# Binding the exposed sheet of an archaeal Lrp/AsnC regulator

## The site

A β-sheet face offers a binder no obvious pocket. The binder must cover aromatic and aliphatic side chains, accommodate the charges between them, and satisfy any backbone groups it buries. The target here, an archaeal transcriptional regulator of the Lrp/AsnC family, poses this problem on a sheet and its adjoining loop.

Target sequence: MSADSSPAGRSYVLVEVEPGKEEYVIPQLRKMPNVTMVDFVHGDYDVVCVLEGPVRDVDRTVIEIRRIPYIRRTVTLTAFKARLK

Starting sequence of the 92-residue minibinder: EEEEEEEDDEDEVKRSLEFVPNPDVTYFLHITKKKITLILLDKNKGAYVFTFSNDDYSEAYEEAKEIAEELGEPDAEEFIEQVKEILEEAQQ

This is the structural model for those sequences.
């Protein structure tokens, strides 16, 4: 039995954006697959995204997010379990 | 001169806690060998993210309290107690 049974999970992608470019970046993030929330952040970083879905799909989306112009850095934290795979 | 592709995501995760008292509110605490990351999301009130060095436990705890008070959620006290226990456990 080798079916792909990776459980759906939630990941938090923390994004640093070039100053003043958040309003361009946020709509692009909202268009990405598996993204269920995008908002400005008070505190550290500039923007937070919540991604939900199979780990493989989330990983693909994280890669696509890093290609959006004006993103300086991303950090992904998995919320469902410390390590699902 | 910019090709620093290494993300510090391989920092070993020691513990995490996600508390979702309702669909609009998420509390998330993520502790690694090097960092403590606190995330609090409220779809109506805003998103908060703070990071601390792994040895700044009391600062992380106090920030968790302040953010939970900002949201005014009844379940914030339960989250704060769990944060306290996890942070104390991680110190040992």

The structures and binding outcomes below are all computed, with no affinity measurement behind them. Each mutant is made from the best design so far and compared with it. The residue being replaced always belongs to the binder.

## The edges of the binder's sheet

The first mutant combines E18V and Y48H. In strand 1, E18 forms a salt bridge with target R10, hydrogen-bonds to target Y12 and rests on target A79; in strand 4, Y48 lies against target H42. The upshot is much weaker predicted binding. H48 still meets target H42, but V18 keeps only the A79 contact, and binder V49 leaves target Y45. Valine cannot replace a carboxylate's polar bonds, which may explain much of the loss.

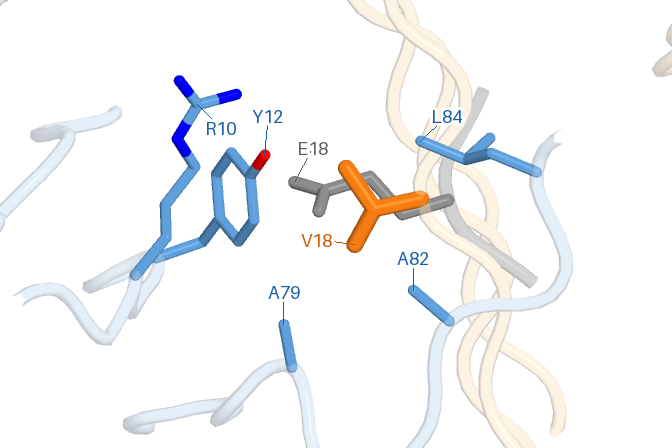
E18V near target R10, Y12 and A79, with the old side chain gray, the new one orange and target residues blue. Here and below, any dashes link polar atoms that lie close in one sampled model; a bond that most other predictions lack is treated as absent in the text.

V20Q and T51L alter a loop valine that grazes target R10 and a strand 4 threonine that hydrogen-bonds to target D44 through both backbone and side chain. One would expect this mutant to bind far more weakly. Q20 finds no stable partner, and binder V49 again leaves target Y45. L51 keeps the backbone bond but sets a hydrocarbon against the aspartate, probably a poor exchange for a hydroxyl.

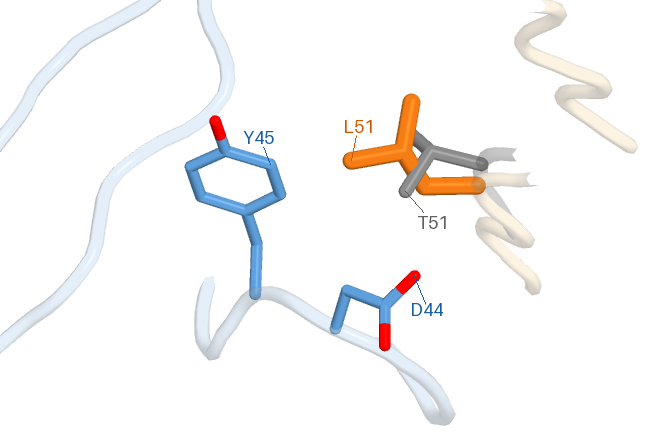
T51L with target D44 and Y45.

S16T and V20E change two residues that only brush the target, at A82 and R10 respectively. Predicted affinity stands about level with that of the best design so far, which is retained. T16 rests on target A79 and hydrogen-bonds to the backbone of target F80, E20 forms a salt bridge with target R10, and binder V13 reaches F80. These peripheral contacts may barely repay the cost of displacing water.

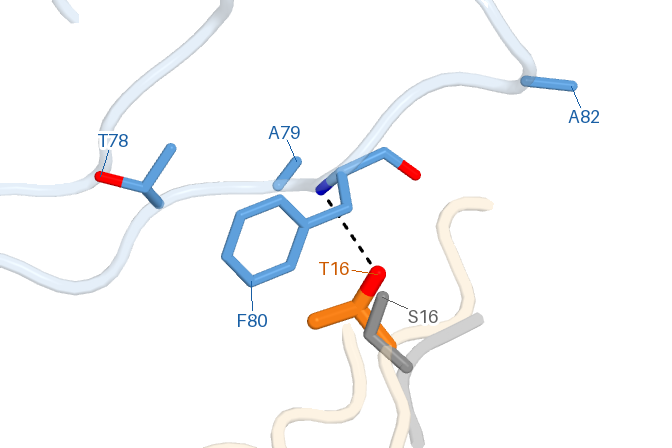
S16T with target T78, A79, F80 and A82.

## Strand 2 and the target's sheet face

F28M and H30I replace two rings: F28 covers target Y12, L77 and A79, and H30 touches target L77. In the model, association seems to deteriorate. The binder shifts, and although I30 still meets L77, M28 does not. A flexible methionine may cover this surface less well than a flat ring, though the two effects cannot be separated.

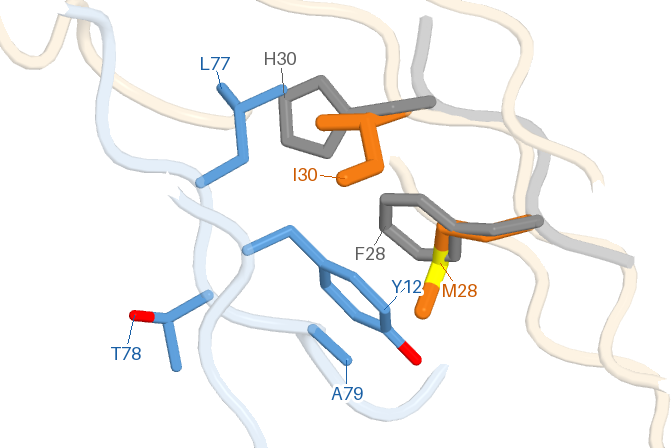
F28M and H30I with target Y12, L77 and A79.

E5D alters a loop residue with no lasting target contact, and T26K a threonine that touches only target Y12. On the computed evidence the pair is a gain for binding, and both replacements are carried forward. The binder settles into a new position, with K26 lying against target R10, Y12, M37 and V50 while D5 remains uninvolved. Lysine's long methylene chain probably supplies enough nonpolar contact to outweigh the nearby positive charge of R10, although T26K is not tested alone.

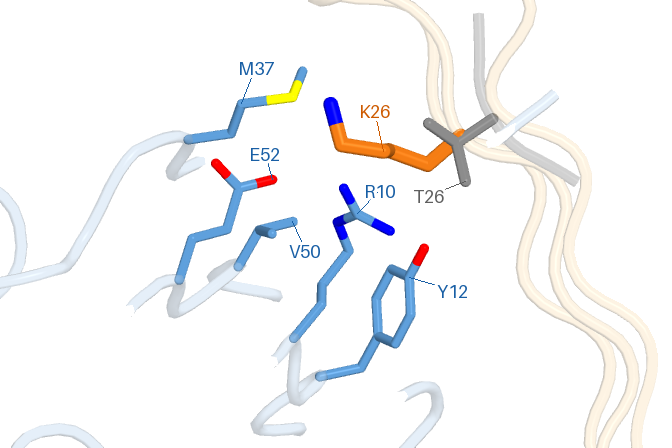
T26K with target R10, Y12, M37, V50 and E52.

K26L and A47T change that lysine and a strand 4 alanine, which touches target D39 and pairs with the backbone of target H42. The result is a large fall in predicted binding. L26 retains target R10 and Y12 but misses M37 and V50. T47 keeps the backbone pairing, hydrogen-bonds to target D39 and touches target V41, yet the binder shifts and its E18, I39 and L41 lose packing against target Y12, L14 and V48 respectively. Leucine may lack the reach, or threonine may crowd the strand.

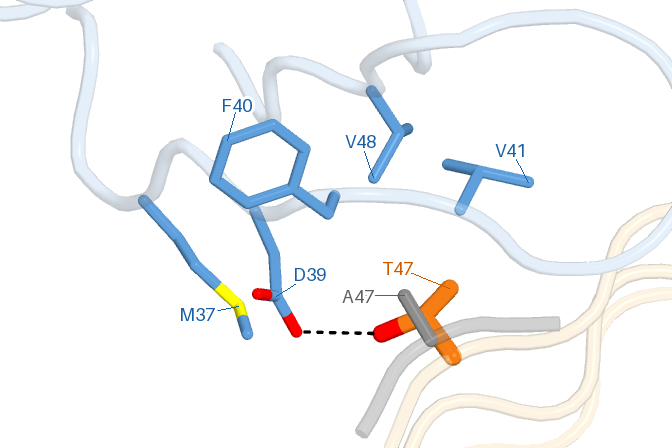
A47T with target D39, V41 and V48.

K26R again replaces the lysine spanning target R10, Y12, M37 and V50, while K43N changes a loop residue that skims target M37 and D39. This mutant would be expected to bind more weakly. In a shifted complex, R26 stays near the like charge of R10 but loses the lysine's packing, N43 has no stable contact, and binder L41 leaves target V48. Length and positive charge alone appear insufficient, perhaps because the broad guanidinium group fits poorly.

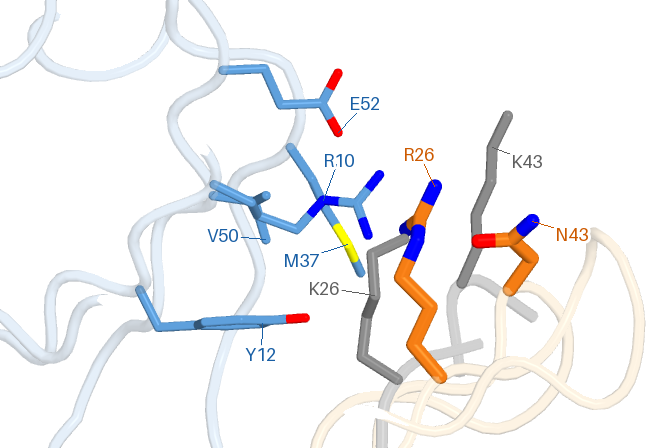
K26R and K43N with target R10, Y12, M37 and V50.

## Strand 4 and the target loop

Y48S and V49Y come next. Y48 lies on target H42, while V49 nestles among target L14, V41 and Y45 and makes backbone hydrogen bonds to target H42 and D44. Computed affinity falls below that of the best design so far. S48 merely grazes target V41. Y49 keeps the valine's nonpolar partners, adds target G43 and bonds to the backbone of target D44 and Y45, but the binder moves, and the backbone bonds of its residues 47 and 51 break. The larger ring plausibly pries the strand from the loop.

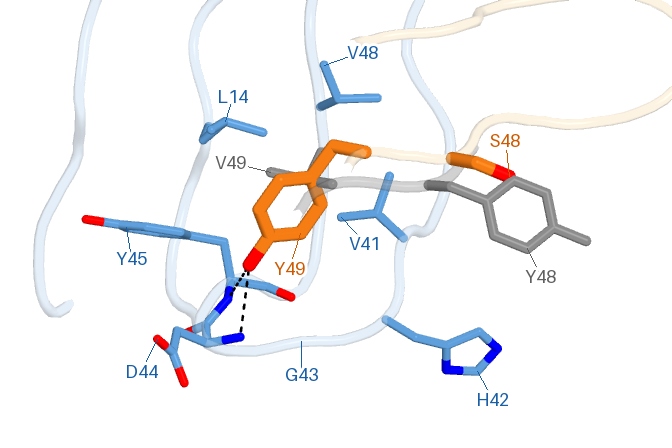
V49Y and Y48S with target L14, V41, H42, D44 and Y45.

A47V enlarges the alanine beside target D39 and H42, and D75S changes a helix residue with no steady target contact. The predicted association seems to weaken. V47 keeps its backbone bond and adds target V41 and V48, and S75 makes no contact. Elsewhere, binder E18, K26 and L41 lose packing against target Y12, M37 and V48 respectively. As with threonine, a branched side chain at 47 may gain local contact at its neighbours' expense.

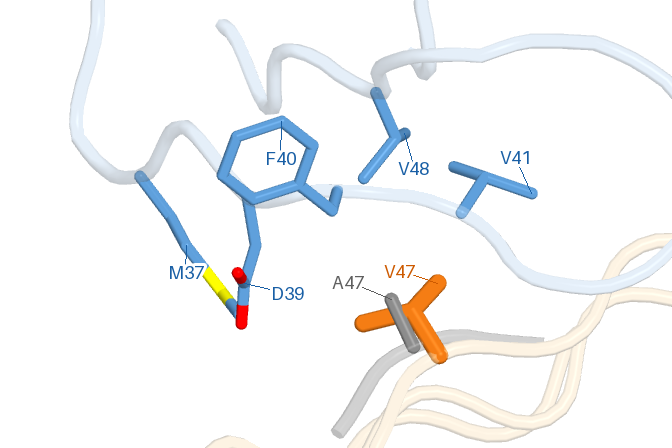
A47V with target D39, V41 and V48.

V20N and T51F replace the valine at the fringe of target R10 and the threonine whose backbone bonds to target D44. By calculation, this is a heavy loss for binding. N20 remains marginal. F51 reaches target L14, D44 and Y45, and binder A47 gains target V41, but the backbone bond disappears, and binder E18, I39 and V49 lose packing against target Y12, L14 and Y45 respectively. Like leucine, phenylalanine seems too bulky and nonpolar for this spot.

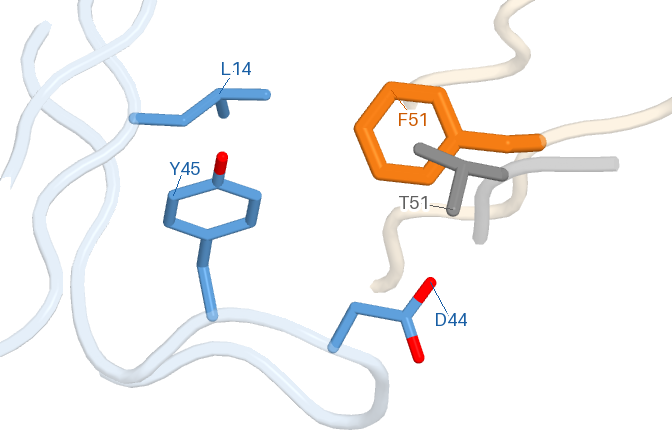
T51F with target L14, D44 and Y45.

## Strands 1 to 3, around target R10, Y12 and L77

H30Y changes the histidine on target L77, and K35M removes a strand 3 charge close to the like charge of target R73. What emerges is far poorer predicted binding. No reliable bound arrangement is found, so contacts cannot explain why removing an apparent repulsion, together with enlarging a ring, fares so badly.

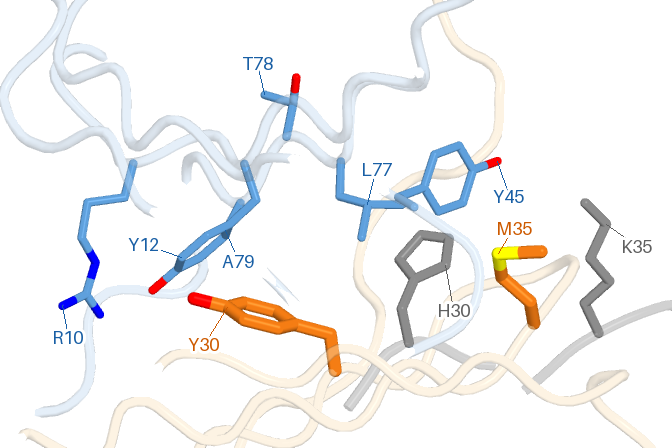
H30Y and K35M with target Y12, L77 and A79.

E18Y replaces the glutamate bonded to target R10 and Y12, and F28M the ring over target Y12, L77 and A79. One would expect much looser binding from this mutant. M28 keeps all three partners this time. Y18 touches target R10, Y12 and A79 to K81, and both it and binder S16 form new backbone bonds to the target. However, the salt bridge and the hydrogen bond to Y12 are gone, binder K26 and I39 leave target Y12 and L14, and binder V49 loses its backbone bond to target D44. The new pairing apparently cannot compensate.

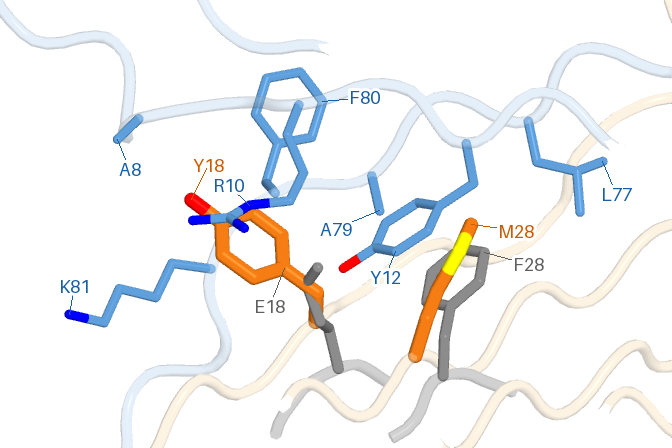
E18Y and F28M with target R10, Y12, L77, A79 and F80.

E18D shortens the side chain that bonds to target R10 and Y12, and V20E adds an acid where valine brushes R10. Predicted affinity lies far below that of the best design so far. D18 only grazes target R83, E20 has no stable partner, and binder L41 loses target M37 and V48. V20E was tolerated in an earlier mutant, albeit on a different background, so suspicion falls on an aspartate too short to reach both partners.

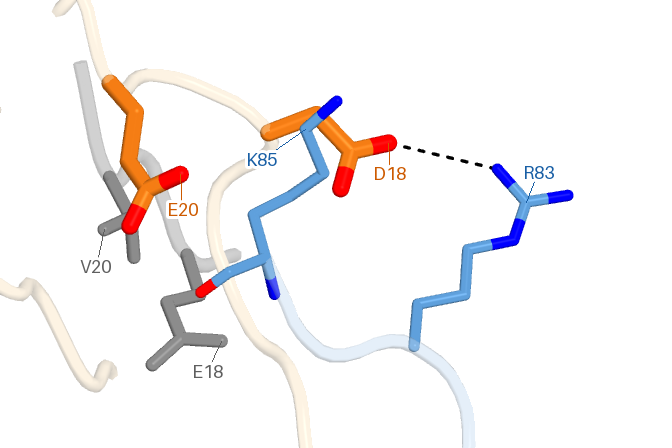
E18D and V20E with target R83 and K85, the old binder overlaid on the new pose.

E18K reverses the charge facing target R10, and F50I replaces a strand 4 ring resting on target G43. The modelled association seems to deteriorate sharply. The mutant adopts no dependable position on the target. Repulsion between lysine and R10 is a reasonable guess, but the lost ring may also matter.

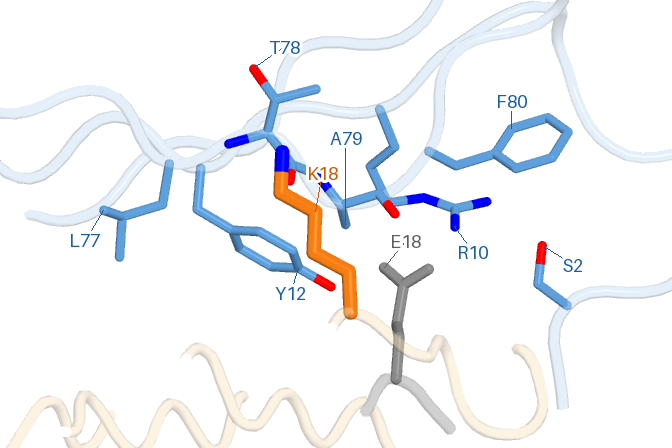
E18K with target R10 and Y12, the mutant overlaid on the earlier design's pose.

K35R retains the positive charge near target R73, while I39T alters a strand 3 isoleucine lying on target Y12 and L14. The calculations make this a major loss for binding. With no trustworthy complex to inspect, one can only suggest that a smaller, polar residue at 39 leaves a nonpolar patch poorly covered.

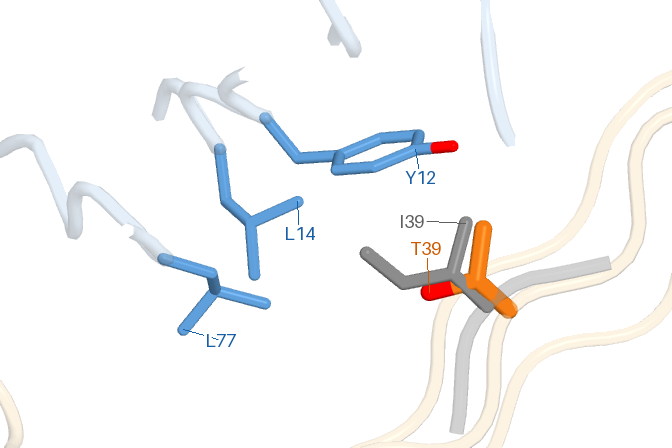
I39T with target Y12, L14 and L77.

E18D and K26Q change the glutamate and lysine that both contact target R10 and Y12. The outcome is a steep drop in predicted binding. No convincing complex forms in the model, and because E18D has already accompanied a large loss, little can be concluded about glutamine itself.

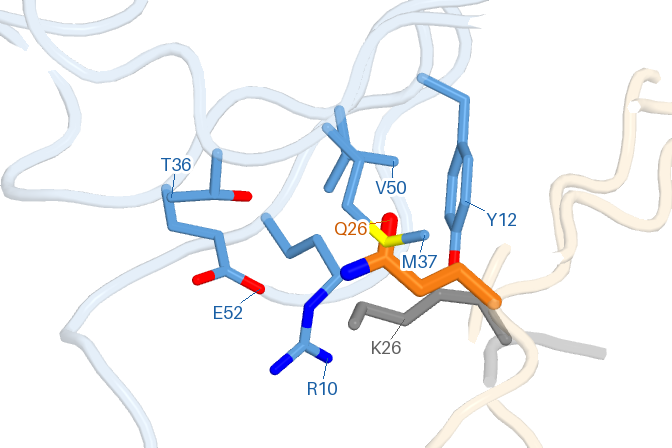
K26Q with target R10, Y12, M37 and V50, the mutant overlaid on the earlier design's pose.

## The flanking strands

E2N, in a loop, and S16V, in strand 1, replace residues that have no steady target contact in the best design so far. The mutant is expected to bind more tightly, and both replacements are carried forward. N2 stays unengaged, V16 lightly touches target T78 and A79, and binder I39 loses target L14. These contacts hardly explain the gain, though valine's preference for β-strands might stiffen the binder.

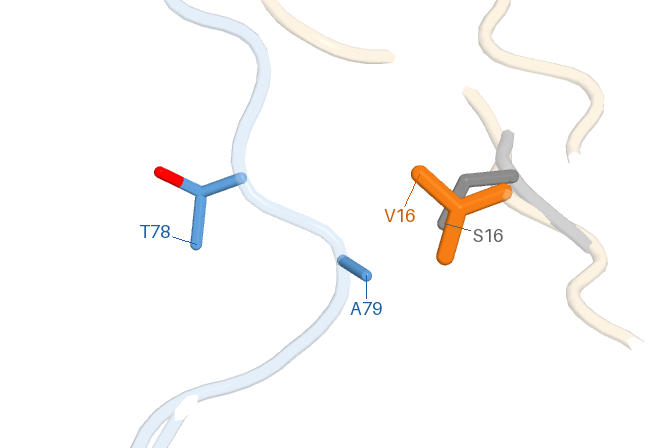
S16V with target T78 and A79.

A47V changes the alanine beside target D39 and H42, and F50Y adds a hydroxyl to the ring on target H42 and G43. Computed affinity ends up far below that of the best design so far. V47 again adds target V41 and V48, while Y50 keeps only G43. Binder E18 loses packing against target R10 and Y12, and binder K26 against R10. This recalls the earlier valine mutant, and the tyrosine may compound the disturbance.

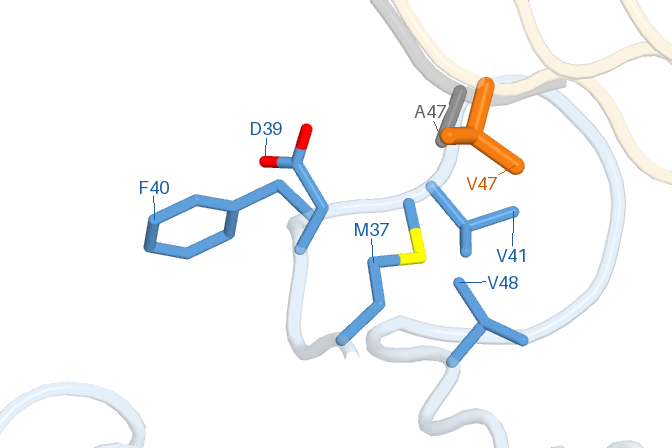
A47V with target D39, V41 and V48.

## The interface as a whole

The best design overall carries E2N, E5D, S16V and T26K. It is predicted to bind far better than the starting design, and its interface is modelled with confidence.

Final sequence: ENEEDEEDDEDEVKRVLEFVPNPDVKYFLHITKKKITLILLDKNKGAYVFTFSNDDYSEAYEEAKEIAEELGEPDAEEFIEQVKEILEEAQQ

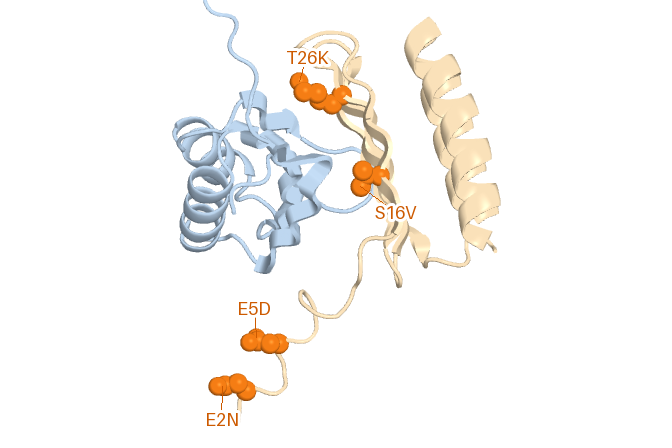
The final complex, with the target pale blue, the binder pale orange and side chains that differ from the start as orange spheres.

Because replacements come in pairs, the preferences at single positions remain inferences. On the target's sheet, the predictions favor a glutamate at binder position 18, long enough to bond to both target R10 and Y12, and a lysine at 26 stretching across to target M37 and V50. Binder F28, H30, T37, I39 and L41 complete the cover over target Y12, L77, A79, M37 and V48, with rings preferred at 28 and 30 and nonpolar side chains retained at 39 and 41. Valine suits the peripheral position 16.

Along the target loop from V41 to Y45, the predictions favor preserving the backbone bonds of binder residues 47, 49 and 51. That means a small alanine at 47, a compact valine at 49 and a threonine at 51 beside target D44, with Y48 and F50 resting on target H42 and G43. They weigh against shortening, neutralizing or reversing the charge at 18, against leucine or arginine at 26, and against added bulk at 47, 49 or 51, where new local contacts repeatedly come with losses elsewhere in the interface.